The target was the U8 snoRNA-decapping enzyme from Orbiculariae.

Target sequence: MDFSCILVEKRKFELIEFKNALNLPEYSHAAHCCIYSRTSTQFKKYKSPALVSMQMRFDGRLGFPGGKVGKGEDVLDAVNRELQEEINLNPKYSLKEENYLFTHTDSSRKTCFHFYSKEVSKADFEAIEKDTLQAEDYGIETMGIIRVPLFTIKDGFRGFPAFLTNTFAGNSKSQLLGFLLHFNLITSEEIVTAVKSSKNPLF

Starting nanobody, numbered sequentially rather than by an antibody scheme: DVQLVESGGGLVQPGGSLRLSCAASESISSNDLMAWYRQGPGEQRELVAVIISGDKTDYADSVKGRFTISRDNAKNMVYLLMSNLRPEDTAVYYCNRNNFAPWGQGTQVTVSS

Folding the sequences together gives this model.
């Protein structure tokens, strides 16, 4: 089935309700956030419908800002703490419960991955990019901040499909694709086509 | 946030037909990915049918030619028309939006002589 590559995870990452995730015994928790702007941008004739931020990690894998939730630490407090440490996020952009998007569970590692999103203006997105250079973890755990290319050039591969061939940390590819589908930032057909073109249909 | 309620299941003889419905609590976008899954006793949930933007569809090989997914975005409805049903189609059927909505209760389909 051609579309199964985006719908069916490798049975490694399954959706779970937030409150049920908190009740799993002996599970570790992590929380991450996607900062984005619905601003259309253009590279030559290619339009990108949004600005979406990810990071190059110290280990060469792509991911979102975030990290482990400490023992006894509130999930929302943890992700806000990590955003300050990793991207020097101005407190005015602190996440609230309404920014929660979904949770994945990985039973093989006994880990829940909580995912948040924060929409900001283009100006605020750019300010956040600049402030990231001053983050405590910049140059240590974070090697760089990147924009996700949400366009595909005429060869059908360069742009978003080629981006999807990178190595992603944990479930961050699944988080990216789920985020894009949820907000319809690109169409489901565009996502399916890009995943197929990447030659590694991962969820 | 978006809640999906499956209905239309029941007991049917082999060779019979059923139409499943999925009602969404909020508007379904033409850009949404909508899917039907099923889970038989003791089995893992499997993808059955998917419809994406442009009303393009795809199906599991086991149901291709017998099942048809469709949607009516104005009514916030997704459908699965099942024809020529077989005992192996017996399962709880679930609707899903954009592959990360929480699972609903599903609707039971039982194909038995």
């Amino acid at each position: 089935m051609d579309f199964s590559c985006i719908l069916v995870e490798k049975r490694k990452f399954e959706l779970i309700e937030f409150k049920n995730a908190l009740n799993l015994p002996e599970y570790s928790h992590a929380a991450h956030c996607c900062i984005y702007s619905r601003t259309s941008t253009q590279f030559k004739k290619y339009k990108s419908p949004a600005l979406v931020s990810m990071q190059m990690r110290f280990d060469g894998r792509l991911g979102f800002p975030g990290g482990k939730v400490g023992k006894g630490e509130d999930v929302l407090d943890a992700v806000n703490r990590e955003l300050q440490e990793e991207i020097n996020l101005n407190p005015k952009y602190s996440l609230k419960e309404e920014n929660y998007l979904f949770t994945h569970t990985d039973s093989s590692r006994k880990t829940c991955f909580h995912f948040y999103s924060k929409e900001v203006s283009k100006a605020d997105f750019e300010a956040i990019e600049k402030d990231t250079l001053q983050a405590e973890d910049y140059g240590i755990e974070t090697m760089g901040i990147i924009r996700v290319p949400l366009f595909t050039i005429k060869d059908g591969f360069r742009g978003f499909p080629a981006f999807l061939t990178n190595t992603f940390a944990g479930n961050s590819k699944s988080q990216l694709l789920g985020f894009l589908l949820h907000f319809n930032l690109i169409t489901s057909e565009e996502i399916v086509t890009a995943v197929k073109s990447s030659k590694n249909p991962l969820f | 946030d978006v809640q999906l309620v499956e209905s239309g299941g029941g007991l049917v003889q082999p060779g019979g037909s059923l139409r499943l419905s999925c009602a969404a609590s909020e508007s379904i976008s033409s850009n949404d990915l909508m899917a039907w899954y099923r889970q038989g006793p003791g089995e893992q949930r499997e993808l059955v049918a998917v419809i994406i933007s442009g009303d393009k569809t795809d199906y599991a090989d086991s149901v291709k030619g017998r099942f048809t997914i469709s949607r009516d975005n104005a009514k916030n409805m997704v459908y699965l028309l099942m024809s020529n049903l077989r005992p192996e189609d017996t399962a709880v059927y679930y609707c899903n939006r954009n592959n990360f909505a929480p699972w609903g209760q599903g609707t039971q389909v039982t194909v038995s002589s």

Every structure and binding outcome here was computed, and none was measured.

The first variant put glycine in place of the binder's Ser29, asparagine in place of Asp58 and tyrosine in place of Asn98. Ser29 had grazed target Asn184, and Asn98 had rested on target Leu181. Asp58 had lain against the target's N-terminus, hydrogen-bonding to the backbone of its Asp2 and Phe3. With these mutations, predicted binding suffered greatly, so the starting design remained the template, the best design so far and the base for further mutations. No reliable binding pose emerged, and the three effects could not be separated.

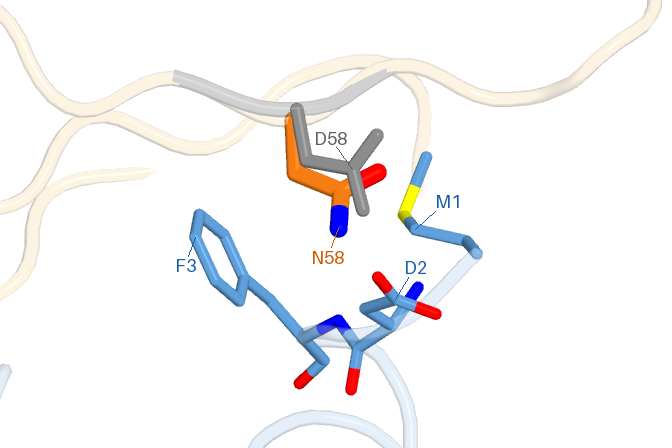
Asparagine (orange) in place of Asp58 (gray) is shown beside target Met1, Asp2 and Phe3 (blue), with the variant laid onto the template's pose. Here and below, any dashes link polar atoms that lie close in one sampled model; some don't hold up in repeat predictions, and the text doesn't count them.

Next came methionine in place of Leu33 in CDR1 and lysine in place of Ser53 in CDR2. Leu33 had sat against the target's hydrophobic Ile6, Leu7 and Leu181, while Ser53 had hydrogen-bonded to target Ser188 and the backbone of Glu189. The modelled interface was far less stable than the template's. The pose was uncertain, though either longer side chain might have crowded its site.

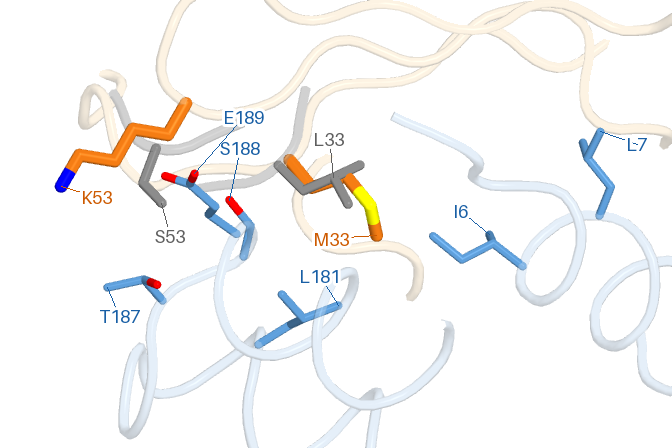
Methionine in place of Leu33 and lysine in place of Ser53 are shown with target Ile6, Leu7, Leu181, Ser188 and Glu189.

Another variant carried valine in place of Leu33, isoleucine in place of Thr57 and aspartate in place of Arg97. Leu33 had occupied that hydrophobic patch, Thr57 in CDR2 had brushed target Phe3, and Arg97 in CDR3 had made no lasting contact. Relative to the template, this variant was predicted to bind far worse. It gave no dependable pose from which to read a cause.

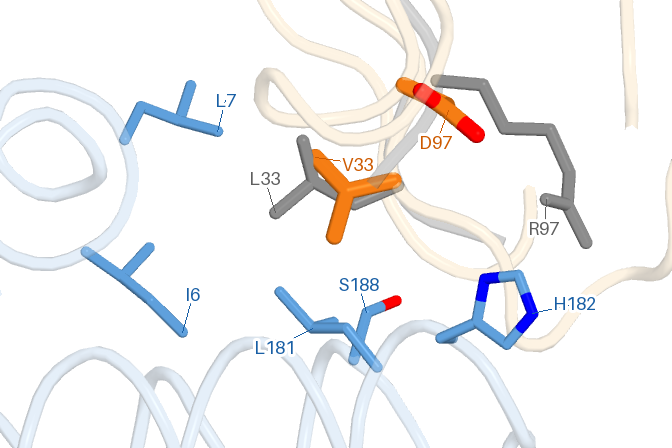
Valine in place of Leu33 and aspartate in place of Arg97 are laid onto the template's pose near target Ile6, Leu7, Leu181 and His182.

Arginine in place of Ser53 was paired with tryptophan in place of Asp58, changing the CDR2 residues that bonded to the target's backbone at Glu189 and at Asp2 and Phe3. This variant was a much weaker predicted binder than the template. It could not be placed reliably, perhaps because bulky side chains had displaced short hydrogen-bonding ones.

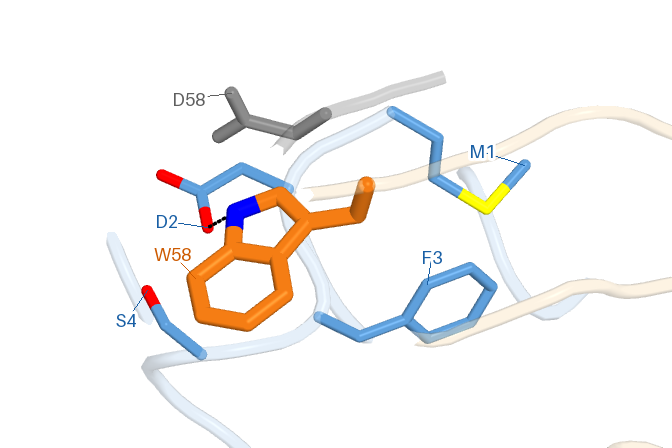
Tryptophan in place of Asp58 is shown with target Met1 through Ser4.

Isoleucine in place of Leu33 was tried alone, moving the branch point of the side chain that met target Ile6, Leu7 and Leu181. Predicted binding improved, and this variant became the template. The pose shifted: Ile33 lay against target Ser188 and Val192, and binder Asn31 gained a hydrogen bond to the backbone of target Ile186. Binder Asp58 lost its bond to target Asp2 but also escaped that residue's like charge. The benefit may have come from this reseating as a whole.

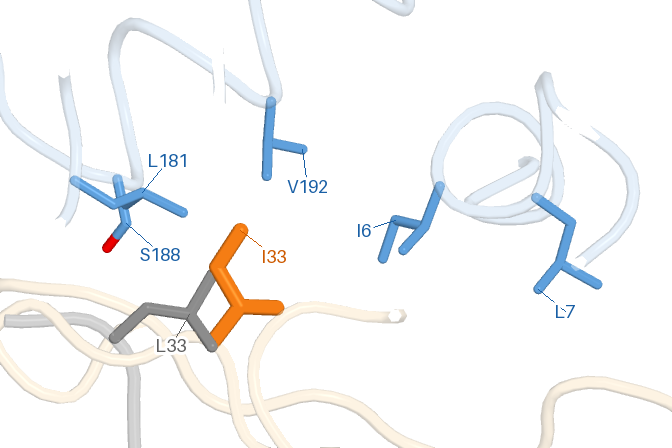
Isoleucine in place of Leu33 is shown with target Ile6, Leu7, Leu181, Ser188 and Val192.

Alanine in place of Ser53 removed a hydroxyl that now bonded to target Ser188 and the backbone of Glu189. The interface was predicted to be far less stable than the template's. Ala53 kept only its backbone bond to Ser188, and a methyl group was probably too small to repay the lost bonds through packing.

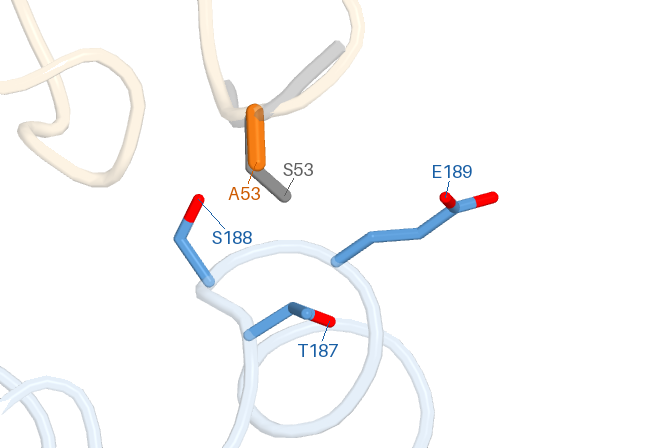
Alanine in place of Ser53 is shown with target Thr187, Ser188 and Glu189.

Aspartate in place of Ser53 changed the same hydrogen-bonding site, this time with glycine in place of Asn99. That CDR3 residue had touched target Ile6 and Leu7 and hydrogen-bonded to Ile6 and Arg11. Relative to the template, the pair was expected to bind far worse. No clear pose formed. Aspartate may have been repelled by target Glu189, or glycine may have loosened the loop.

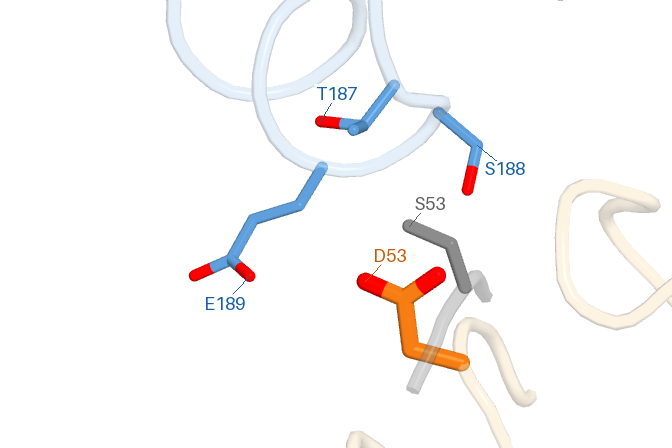
Aspartate in place of Ser53 is shown with target Thr187, Ser188 and Glu189.

Proline in place of Asp32 altered a CDR1 residue that had only skimmed target Ser188. The proline variant was a far weaker predicted binder than the template. With no trustworthy pose, contacts offered no explanation, but proline restricts the backbone and may have distorted the loop.

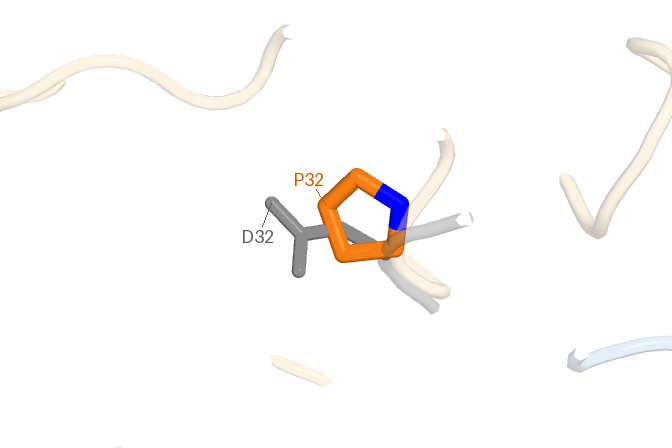
Proline in place of Asp32 is laid onto the template's pose, with no target residue near enough to draw.

Glutamine in place of Ser29 came with tyrosine in place of Asn31. Ser29 had hardly reached target Asn184, while Asn31 had nestled against target Thr187 and hydrogen-bonded to Asn184, Ile186 and Ser188. Computed binding suffered badly against the template. The pose was unresolved, and a large ring plausibly could not reproduce the small amide's bonds, although neither mutation was tested alone.

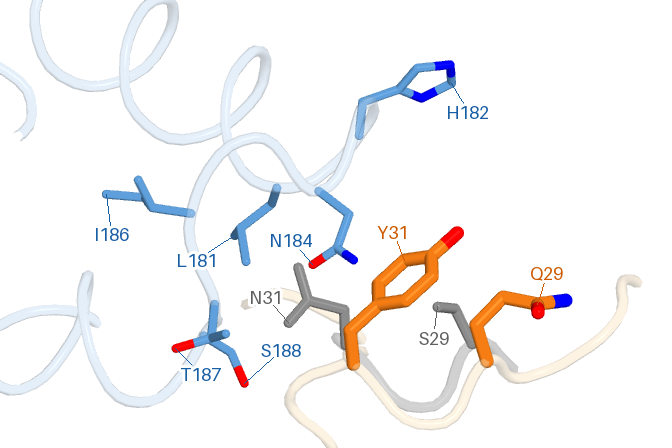
Tyrosine in place of Asn31 and glutamine in place of Ser29 are shown with target Asn184, Ile186, Thr187 and Ser188.

Asparagine in place of Ser29 came with tryptophan in place of Asn99, changing the light touch on target Asn184 and the contacts with target Ile6, Leu7 and Arg11. The modelled interface was more stable, and both mutations entered the template. Asn29 remained peripheral. Trp99 kept the bond to the backbone of target Ile6 and spread across Ile6, Leu7, Val8, Leu177, Leu181 and Ile191. Covering this hydrophobic surface was a likely reason, though the pairing left the credit unsettled.

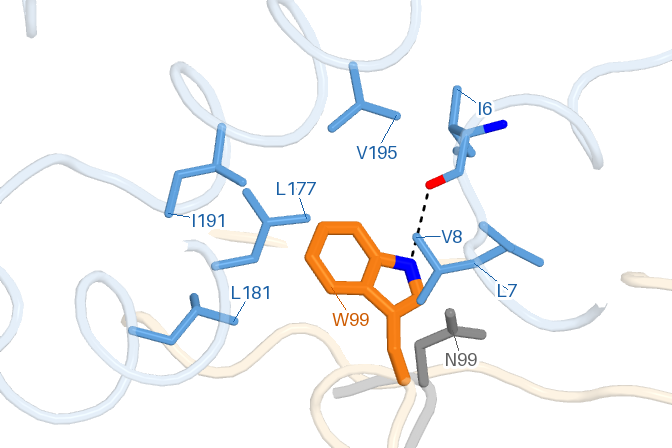
Tryptophan in place of Asn99 is shown with target Ile6, Leu7, Val8, Leu177, Leu181 and Ile191.

The following variant had phenylalanine in place of Tyr59, methionine in place of Asn98 and tryptophan in place of Ala101. Tyr59 had grazed target Phe3, Asn98 had leaned on target Leu181, and Ala101 had lacked a steady partner. Relative to the template, it was predicted to bind better, and all three were carried forward. In a shifted pose, Met98 met target Ile6, while Phe59 and Trp101 brushed target Met1 and Leu15, respectively. Binder Ile52 regained target Phe3, and Asp58 its bond to target Asp2. Either the added hydrophobicity or the reseating may have helped.

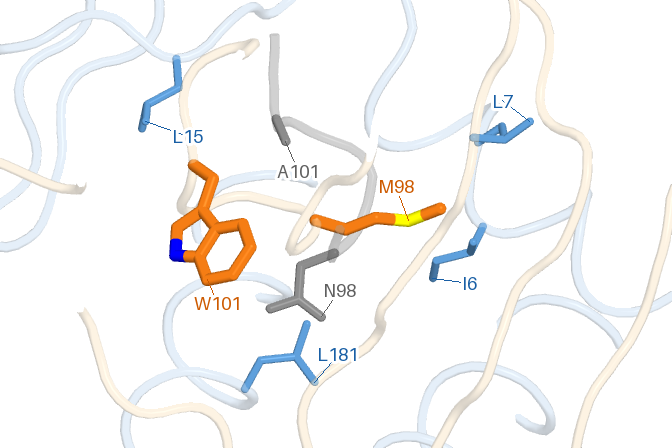
Methionine in place of Asn98 and tryptophan in place of Ala101 are shown with target Ile6, Leu7, Leu15 and Leu181.

Tyrosine in place of Ser53 again replaced the side chain bonded to target Ser188 and Glu189. This variant was about equal to the template in predicted binding and was not adopted. Tyr53 kept the backbone bond to Ser188 and lay against target Thr187, which perhaps offset the lost side-chain bonds.

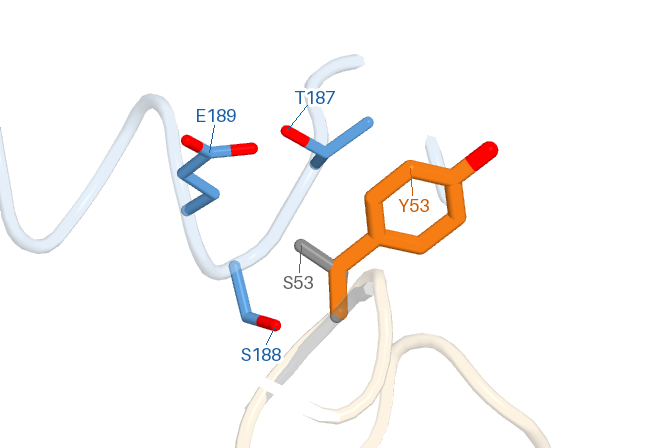
Tyrosine in place of Ser53 is shown with target Thr187, Ser188 and Glu189.

Valine in place of Ile52 was combined with glutamate in place of Asp58. Ile52 had bridged target Phe3, Ser188, Glu189 and Val192, and Asp58 had held the target's N-terminal backbone. Predicted binding fell far below the template's. Val52 no longer reached Phe3 or Val192, and Glu58 turned to a salt bridge with target Lys196. That new pairing apparently could not make up for what was lost.

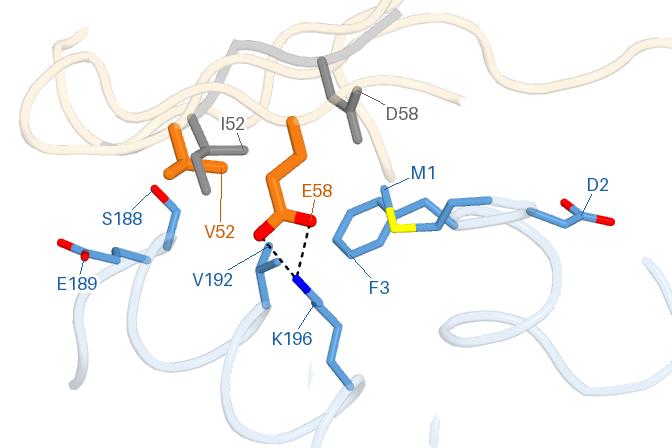
Glutamate in place of Asp58 and valine in place of Ile52 are shown with target Asp2, Phe3, Glu189, Val192 and Lys196.

Glutamate in place of Asp58 was also tried with isoleucine in place of Ser53, changing the hydrogen-bond partners of the target's N-terminus and of its Ser188 and Glu189. The computed interface was far less stable than the template's. Ile53 touched target Thr187 and Glu189 but lacked the hydroxyl's bonds, and Glu58 again traded its backbone partners for target Lys196. The repetition suggested, without proving, that glutamate was too long for the N-terminal site.

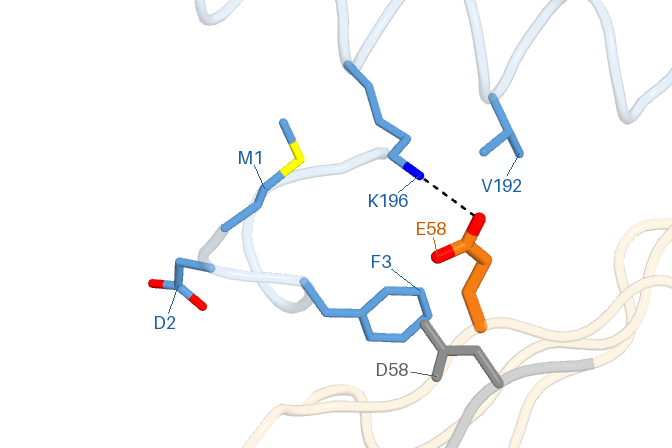
Glutamate in place of Asp58 is shown with target Met1, Asp2, Phe3, Val192 and Lys196.

A further variant put leucine in place of both Ile52 and Thr57, and tyrosine in place of Phe100. Ile52 had spanned target Phe3 and the helix bearing Val192, Thr57 had skimmed Phe3, and Phe100 had sat among target Phe102, Gly178, Leu181 and His182. Relative to the template, it was predicted to bind far worse. Both leucines lost Phe3, and Tyr100 moved to another site, hydrogen-bonding to target Leu15 and Ser174. Its hydroxyl may have been unwelcome in the original, largely nonpolar site, but the leucines could also have contributed.

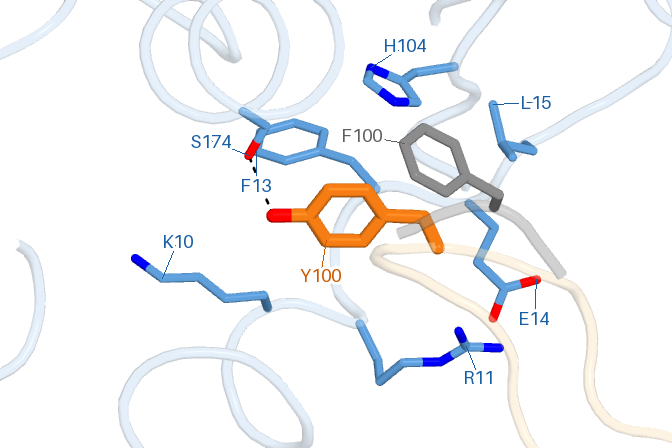
Tyrosine in place of Phe100 is shown with target Lys10, Phe13, Leu15, His104 and Ser174, with the old binder laid onto the new pose.

The best design overall carried Asn29, Ile33, Phe59, Met98, Trp99 and Trp101. It had a confidently modelled interface and was predicted to bind far better than the starting nanobody.

Final sequence: DVQLVESGGGLVQPGGSLRLSCAASESINSNDIMAWYRQGPGEQRELVAVIISGDKTDFADSVKGRFTISRDNAKNMVYLLMSNLRPEDTAVYYCNRMWFWPWGQGTQVTVSS

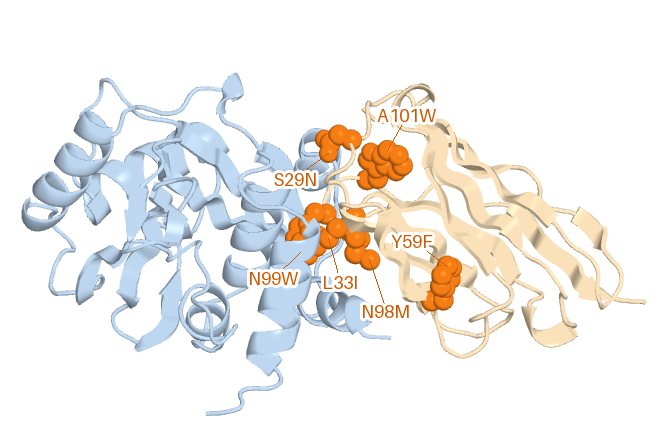
The whole final complex is shown with the target in pale blue, the binder in pale orange and the mutated side chains as orange spheres.

Against this target, the predictions favored a hydrophobic CDR3. Tryptophan at binder position 99 covered target Ile6, Leu177 and Leu181, with methionine at 98 beside it and phenylalanine at 100 against target Phe102 and His182. They also favored isoleucine at 33, near target Leu181 and Ser188, and keeping isoleucine at 52, between target Phe3 and Val192.

Around these, the predictions favored short polar side chains: asparagine at 31 for target Asn184, Ile186 and Ser188, serine at 53 for target Ser188 and Glu189, and aspartate at 58 for the target's N-terminal backbone. Tyrosine was tolerated at 53, and binder Lys56, never varied, formed a salt bridge with target Glu189. The clearest things to avoid were proline at 32 and alanine at 53. Replacing Asn31, Ile52, Asp58 or Phe100 was also disfavored, although each was changed only alongside other mutations.